The target was a bacterial MobC family plasmid mobilization relaxosome protein.

Target sequence: MANRERDIQVKLRVTQQELDCIHIKMAQLGTSNREAYLRKMAIDGYVLRLDIPQLKEMIHLLRKAGNNINQIAKQVNTTQQLHSQDYHYIQQSLDAIWDKANEILQSLAALK

Starting minibinder sequence: MSLIIFLRGLKAARELAKNKGYMSPEQKKEAIVLIAKMFSGDLSDEEAEKVIDKMVEIIKKVKKKQEEKEKKKKQ

Modelled complex:
Amino acid sequence: MANRERDIQVKLRVTQQELDCIHIKMAQLGTSNREAYLRKMAIDGYVLRLDIPQLKEMIHLLRKAGNNINQIAKQVNTTQQLHSQDYHYIQQSLDAIWDKANEILQSLAALK
Amino acid sequence: MSLIIFLRGLKAARELAKNKGYMSPEQKKEAIVLIAKMFSGDLSDEEAEKVIDKMVEIIKKVKKKQEEKEKKKKQ
């Protein structure tokens, strides 16, 4: 008998609206294989939300950066000058968050 | 906000921050406000998409200006 790599079935129920959303997202990626799409999203997306200390650290960095960027934005909205150090801080903060996000994505790719 | 929308927003925000040298003072101020909305608010996917669209619009204008400047340097 042939060896099946995937020999366990999983069933789920969706509304028509949910199914339509799934198909729209699949079309954006250029895929017609719904089973593979759902499997990848559940594995990669779910791990990002639940299990990774790196995700918690990214959220912490985002909170810190978000508060400070919001204060800079309030200064700018009251027609205050925009200092070069404020741009530098924003750039550094976004780069730190991006680097952490890439670490998370690389870790998930390795789990396959 | 979904992870995919969040990553798109982060990418757009990083592009804005990288290209500050080609932005007018008004574009810099608008960019900071958009970045703040993206990361300090609790946005729905639809709200986040609108913010991303505005950031991409600025990036397009800035990249057009950058391309024009690069061509003049080569002449």
């Amino acid at each position: 008998m042939a060896n099946r790599e995937r020999d366990i079935q999983v069933k789920l129920r969706v509304t028509q609206q949910e199914l339509d959303c799934i198909h729209i997202k699949m079309a954006q990626l250029g895929t017609s294989n719904r089973e593979a799409y759902l499997r990848k999203m559940a594995i990669d997306g779910y791990v990002l939300r639940l299990d990774i200390p790196q995700l918690k650290e990214m959220i912490h960095l985002l909170r810190k950066a978000g508060n400070n960027i919001n204060q800079i934005a309030k200064q700018v909205n009251t027609t205050q000058q925009l200092h070069s150090q404020d741009y530098h801080y924003i750039q550094q903060s976004l780069d730190a968050i991006w680097d952490k996000a890439n670490e998370i994505l690389q870790s998930l790719a390795a789990l396959k | 906000m979904s992870l995919i929308i969040f990553l798109r927003g982060l990418k757009a925000a990083r592009e804005l921050a990288k290209n500050k040298g080609y932005m007018s003072p008004e574009q810099k101020k608008e960019a900071i406000v958009l970045i703040a909305k993206m990361f300090s608010g609790d946005l729905s996917d639809e709200e986040a998409e609108k913010v991303i669209d505005k950031m991409v619009e600025i990036i397009k204008k800035v990249k057009k200006k950058q391309e024009e400047k690069e061509k003049k340097k080569k002449q």

All structures and outcomes described here were computed, and none was measured in an experiment.

After R14E/M23G, the binder was predicted to hold the target more loosely than did the starting design, which served as the reference. The edits reversed a charge in the binder's first helix and removed a side chain from the following loop. Neither design could be placed reliably on the target, so no contacts explained the loss.

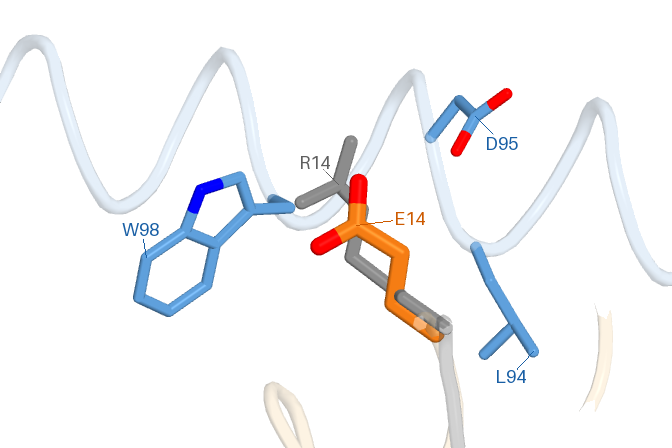
R14E is shown near target Leu94, Asp95 and Trp98, with the old side chain in gray, the new one in orange and target residues in blue. The close-ups each come from a single predicted structure, whose polar contacts are dashed; the text counts only contacts that most of the models share.

The L3H/K29G mutant's affinity was estimated to be lower than that of the reference. A more polar histidine replaced Leu3 in the binder's first helix, and glycine replaced Lys29 in its second. Glycine tends to destabilize helices, which may have mattered, but the binding geometry remained uncertain.

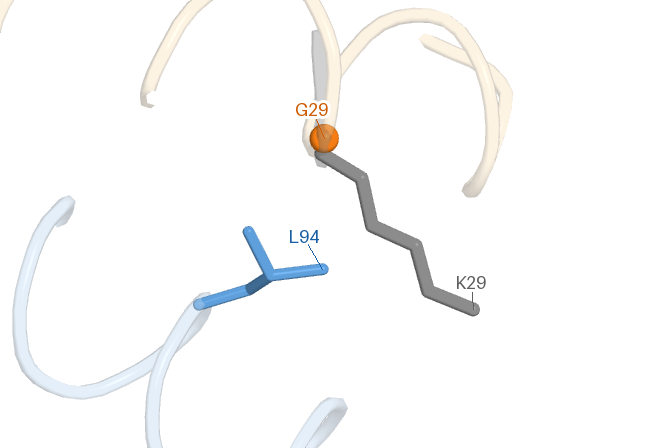
K29G is shown with target Leu94, the old binder superimposed on the new pose.

F6L/A17E, applied to the starting design, yielded a looser predicted binder. Within the binder's first helix, position 6 lost its aromatic ring and the small Ala17 became a longer, acidic residue. Without a dependable model of the complex, the cause could not be traced.

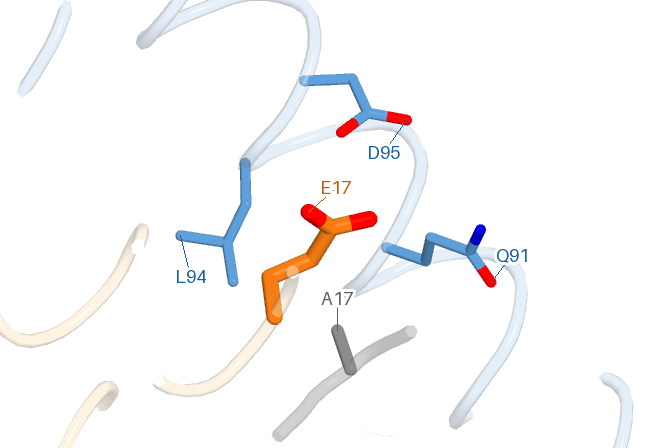
A17E is shown beside target Gln91, Leu94 and Asp95.

The bottom line on F6P/R14E was poorer predicted binding. Proline lacks the backbone hydrogen-bond donor that a helix relies on, so it may have distorted the binder's first helix. The charge reversal at position 14 could also have contributed, and again there was no trustworthy interface to inspect.

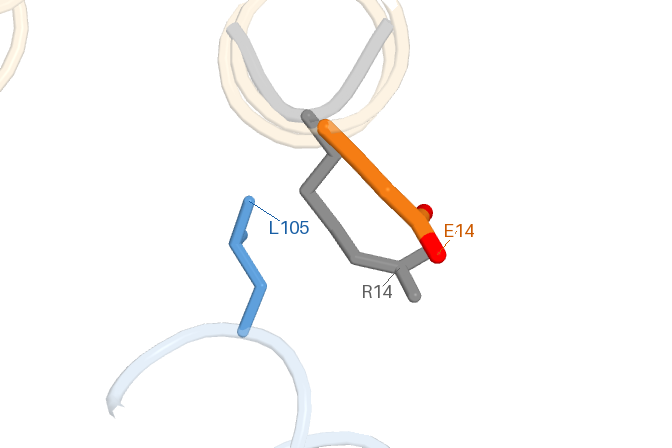
R14E is shown with target Leu105, the old binder overlaid on the new pose.

The takeaway for K20W/K54E was that predicted binding held steady. The binder received a large aromatic side chain in its first helix and a reversed charge in its third, yet its position on the target stayed unresolved. The starting design remained the reference.

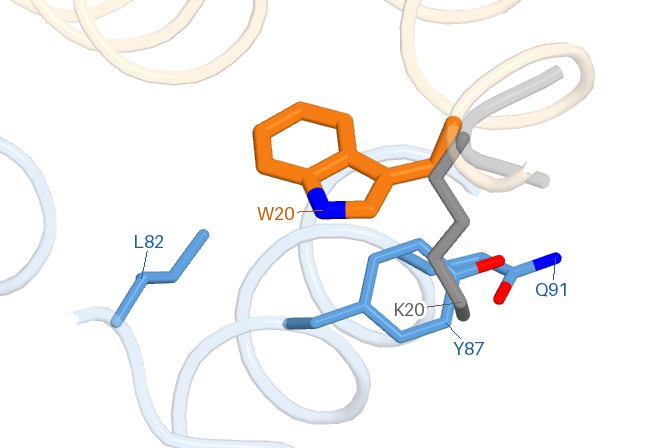
K20W is shown near target Leu82, Tyr87 and Gln91.

After I32W/I35L, the modelled hold on the target was weaker than the reference's. Both edits kept the binder's second helix hydrophobic, adding considerable bulk at position 32 and shifting the branch point at position 35. Shape might therefore have been the difficulty, although no reliable contacts were available to support that idea.

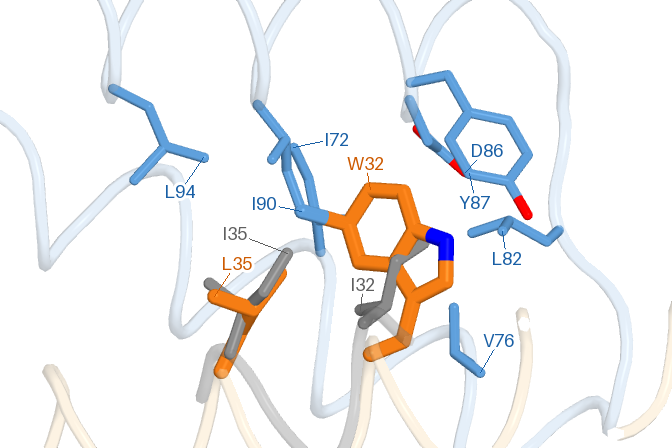
I32W/I35L is shown among target Ile72, Val76, Leu82, Tyr87, Ile90 and Leu94.

The V33N/S40T mutant's affinity was estimated to be higher than that of the reference. The binder now took up a well-defined position on the target. In its second helix, Asn33 formed a hydrogen bond with target Asn77, while Thr40 just brushed target Asn70.

An asparagine amide can both donate and accept hydrogen bonds, making it a more natural partner for another asparagine than the nonpolar valine. That pairing plausibly helped to align the binder, but the edits arrived together and neither could claim the gain alone. Both were carried forward in the new reference.

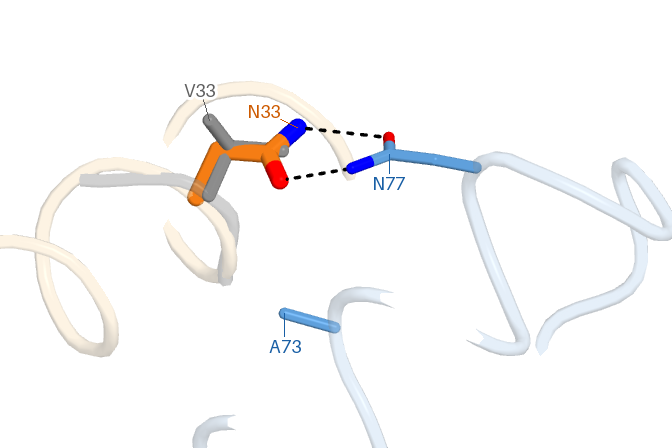
V33N is shown with target Ala73 and Asn77.

M38F/F39L, applied to this reference, yielded a far tighter predicted binder. In the binder's second helix, Phe39 had rested against target Leu94, whereas Leu39 lay against target Gly66. Position 38 made no persistent target contact as either methionine or phenylalanine. Elsewhere, binder Ala36 gained packing against target Ile69, and binder Lys28 lost its packing against target Tyr87.

A glycine leaves a shallow hollow on a helix surface, and leucine may have fitted there in a way that let the helices settle together. Phe38 could also have helped indirectly, through the binder's own fold. This mutant became the reference, with both edits retained.

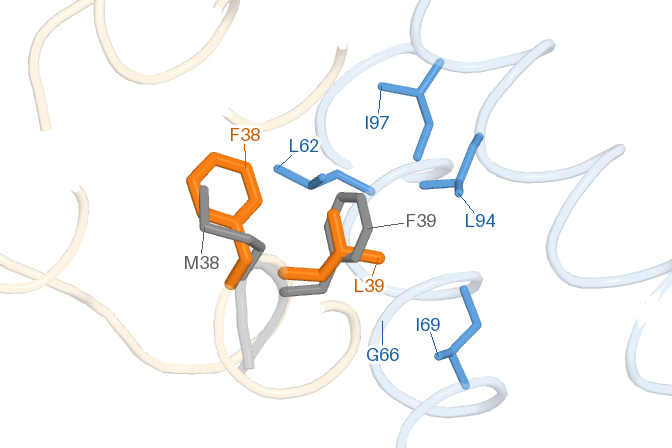
M38F/F39L is shown with target Leu62, Gly66, Ile69, Leu94 and Ile97.

For I32M/A36N, the bottom line was much poorer predicted binding. In the reference, binder Ile32 nestled among target Ala73, Leu82 and Ile90, and binder Ala36, a helical turn away, sat against target Ile69 and Asn70. The mutant no longer had a dependable binding position. A larger, polar asparagine may have crowded a spot suited to alanine, or flexible methionine may have matched the hydrophobic patch less well than a compact, branched residue.

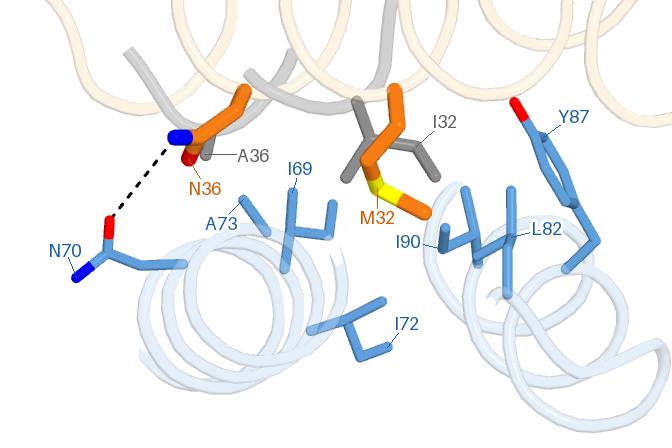
I32M/A36N is shown among target Ile69, Asn70, Ala73, Leu82 and Ile90.

The takeaway for K29A/L39F was that computed binding deteriorated sharply. Binder Lys29 had lain across target Val76 and Asn77, but alanine only grazed Val76. The restored Phe39 met target Leu62 and Leu94 in place of Gly66, and binder Leu7 lost its contact with target Leu105. Lysine's long hydrocarbon stem can provide useful packing, so shortening it was one likely cost. The ring at position 39 may also have disturbed the fit.

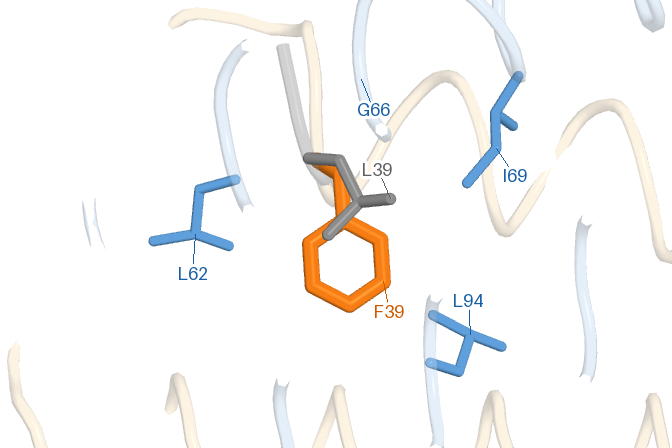
L39F is shown with target Leu62, Gly66, Ile69 and Leu94.

After L3F/L39F, the binder was expected to grip the target more loosely than the reference did. Its Phe3 packed against target Leu105, which Leu3 had scarcely reached, and its Leu10 gained contact with target Leu94. Phe39 again exchanged target Gly66 for Leu62 and Leu94. Added contacts thus did not guarantee a better design. Since this mutant and the previous one shared L39F, leucine appeared to suit position 39 better, though that edit was not tested alone.

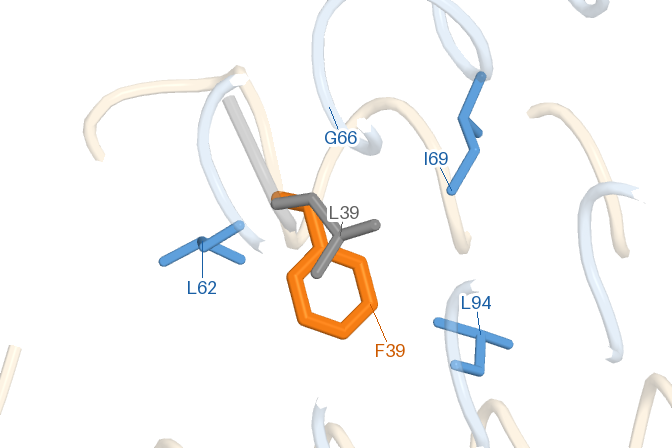
L39F is shown in this mutant beside target Leu62, Gly66, Ile69 and Leu94.

The affinity of K29G/I59V was estimated to fall below that of the reference. Binder Gly29 kept only a glancing contact with target Val76, giving up lysine's packing on Val76 and Asn77. Position 59, in the binder's third helix, had no lasting target contact before or after. The result added to the suspicion that position 29 needed a long side chain, although either edit might also have loosened the fold.

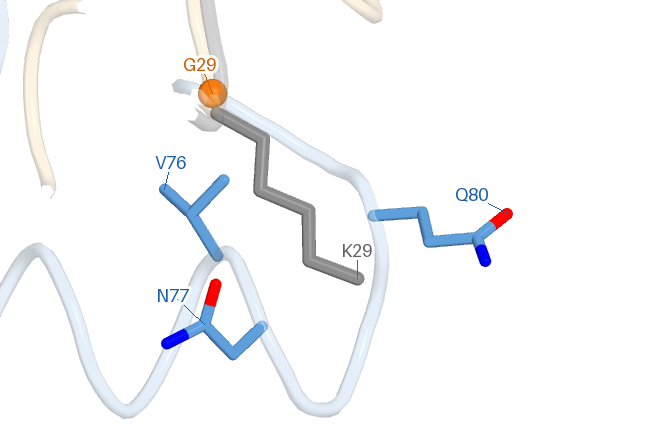
K29G is shown near target Val76, Asn77 and Gln80.

K11V/R14I, applied to the reference, yielded a far looser binder in the predictions. Both original residues, in the binder's first helix, had leaned on target Trp98. Arg14 had also packed against target Leu94 and formed a salt bridge with target Asp95. Val11 and Ile14 still reached the tryptophan, but the other interactions of Arg14 disappeared, as did the contact between binder Ile35 and target Ile69.

Arginine offers both a stem for packing and a positive tip for a neighbouring acid. Isoleucine can only pack, which probably accounted for part of the loss.

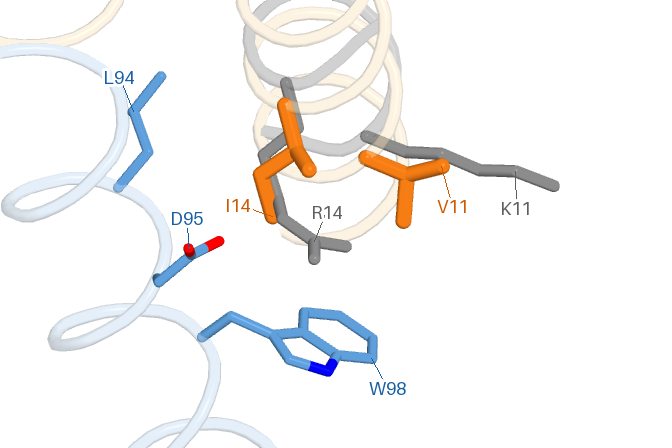
K11V/R14I is shown with target Leu94, Asp95 and Trp98.

The bottom line on A13V/T40H was far poorer modelled binding. Binder Ala13 had sat against target Leu94, and binder Thr40 against target Gly66. With both enlarged, the binder could no longer be positioned with confidence. Small residues often mark places where helices approach closely, so extra bulk at either site may have pushed the partners apart.

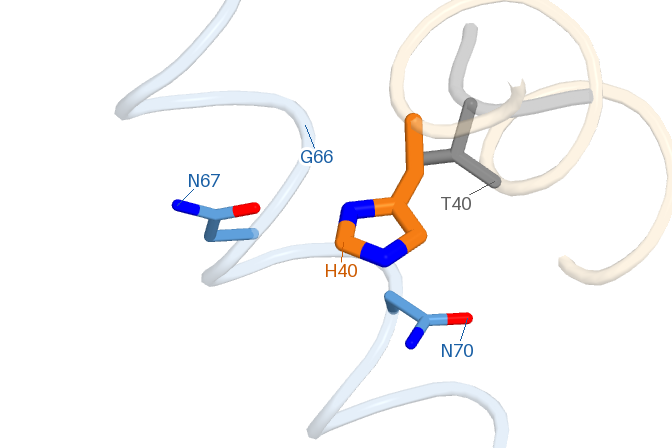
T40H is shown beside target Gly66, Asn67 and Asn70.

With F6Y/N33L, the takeaway was that predicted binding deteriorated greatly. In the reference, binder Phe6 packed against target Leu62 and binder Asn33 hydrogen-bonded to target Asn77, whereas the mutant had no reliable placement. Leucine's side chain cannot make that hydrogen bond, and tyrosine would have brought a polar hydroxyl to a hydrophobic contact. Either change could have been responsible.

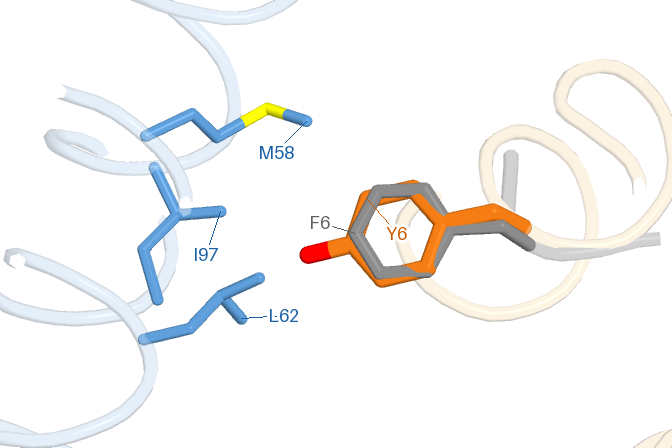
F6Y is shown with target Met58, Leu62 and Ile97.

After K20F/I32V, the binder was predicted to hold the target more tightly than the reference did. Binder Lys20 had packed only against target Tyr87, while Phe20 also reached Leu82 and Ile90. Binder Val32 preserved isoleucine's contacts with target Ala73, Leu82 and Ile90 and added Ile72. In addition, binder Lys28 gained a hydrogen bond to target Tyr87, and binder Leu39 gained packing against target Leu94.

The edited residues met the same hydrophobic patch from different helices, so an added ring and a trimmed branch may have complemented each other. The earlier aromatic edit, K20W, had brought no predicted gain, but it came with a different partner edit in a binder without a defined interface. K20F/I32V was carried forward into the new reference.

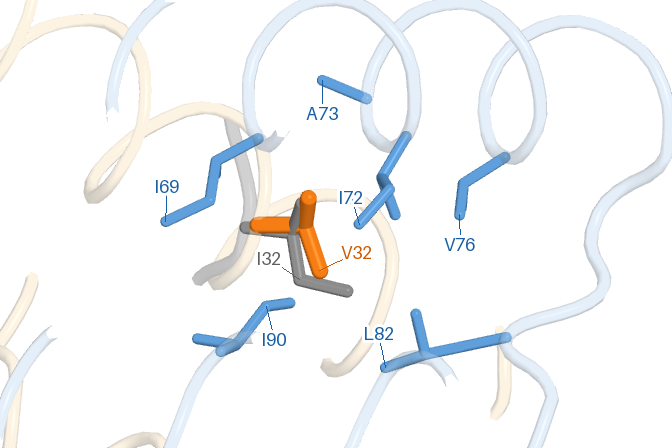
I32V is shown among target Ile69, Ile72, Ala73, Val76, Leu82 and Ile90.

The L3F/P25K mutant's affinity was estimated to be close to that of the reference. Where binder Leu3 had skimmed target Leu105, Phe3 packed against Met58, Ala101 and Leu105. Binder position 25 made only faint contact with target Gln80, whether as proline or lysine. The contacts did not explain why the extra packing brought no benefit, and neither edit was kept.

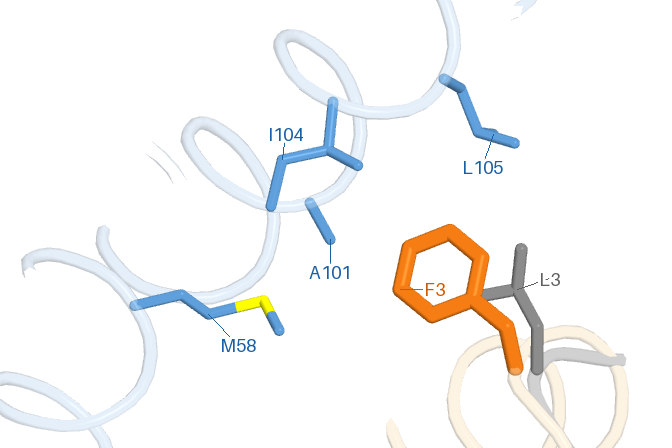
L3F is shown with target Met58, Ala101, Ile104 and Leu105.

The best design overall carried K20F/I32V/V33N/M38F/F39L/S40T. It was predicted to bind far better than the starting design, through a confidently modelled interface.

Final sequence: MSLIIFLRGLKAARELAKNFGYMSPEQKKEAVNLIAKFLTGDLSDEEAEKVIDKMVEIIKKVKKKQEEKEKKKKQ

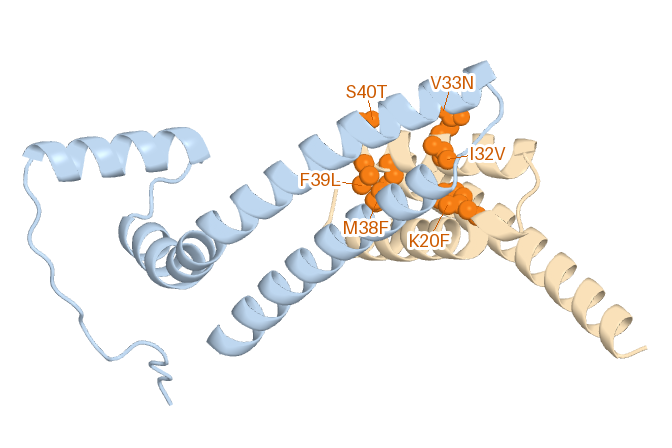
The final complex is shown with the target in pale blue, the binder in pale orange and the side chains that differ from the start as orange spheres.

Taken together, the predictions favored a binder whose first two helices covered the target's largely hydrophobic helical surface. On the binder's first helix, that meant nonpolar Phe6, Leu7 and Leu10 against target Leu62, Leu105, Ile97 and Trp98, and aromatic Phe20 against target Leu82, Tyr87 and Ile90. Between them, the long, basic Lys11 and Arg14 covered target Trp98, with the arginine also pairing with target Asp95, while the small Ala13 and Ala17 lay against target Leu94 and Gln91.

On the binder's second helix, the favored pattern was Lys28 at target Tyr87, a long Lys29 across target Val76 and Asn77, and a hydrogen-bonding Asn33 at that same asparagine. The binder's branched aliphatic Val32, Ile35 and Leu39 supplied hydrophobic packing, and its compact Ala36 and Thr40 fitted along the stretch from target Gly66 to Asn70.

Because edits came in pairs, these preferences remained inferences. Within that limit, the predictions argued against enlarging binder positions 13, 32, 36 or 40, shortening Lys29, replacing Phe6, returning phenylalanine to position 39, or trading the polar interactions of Arg14 and Asn33 for hydrophobic side chains.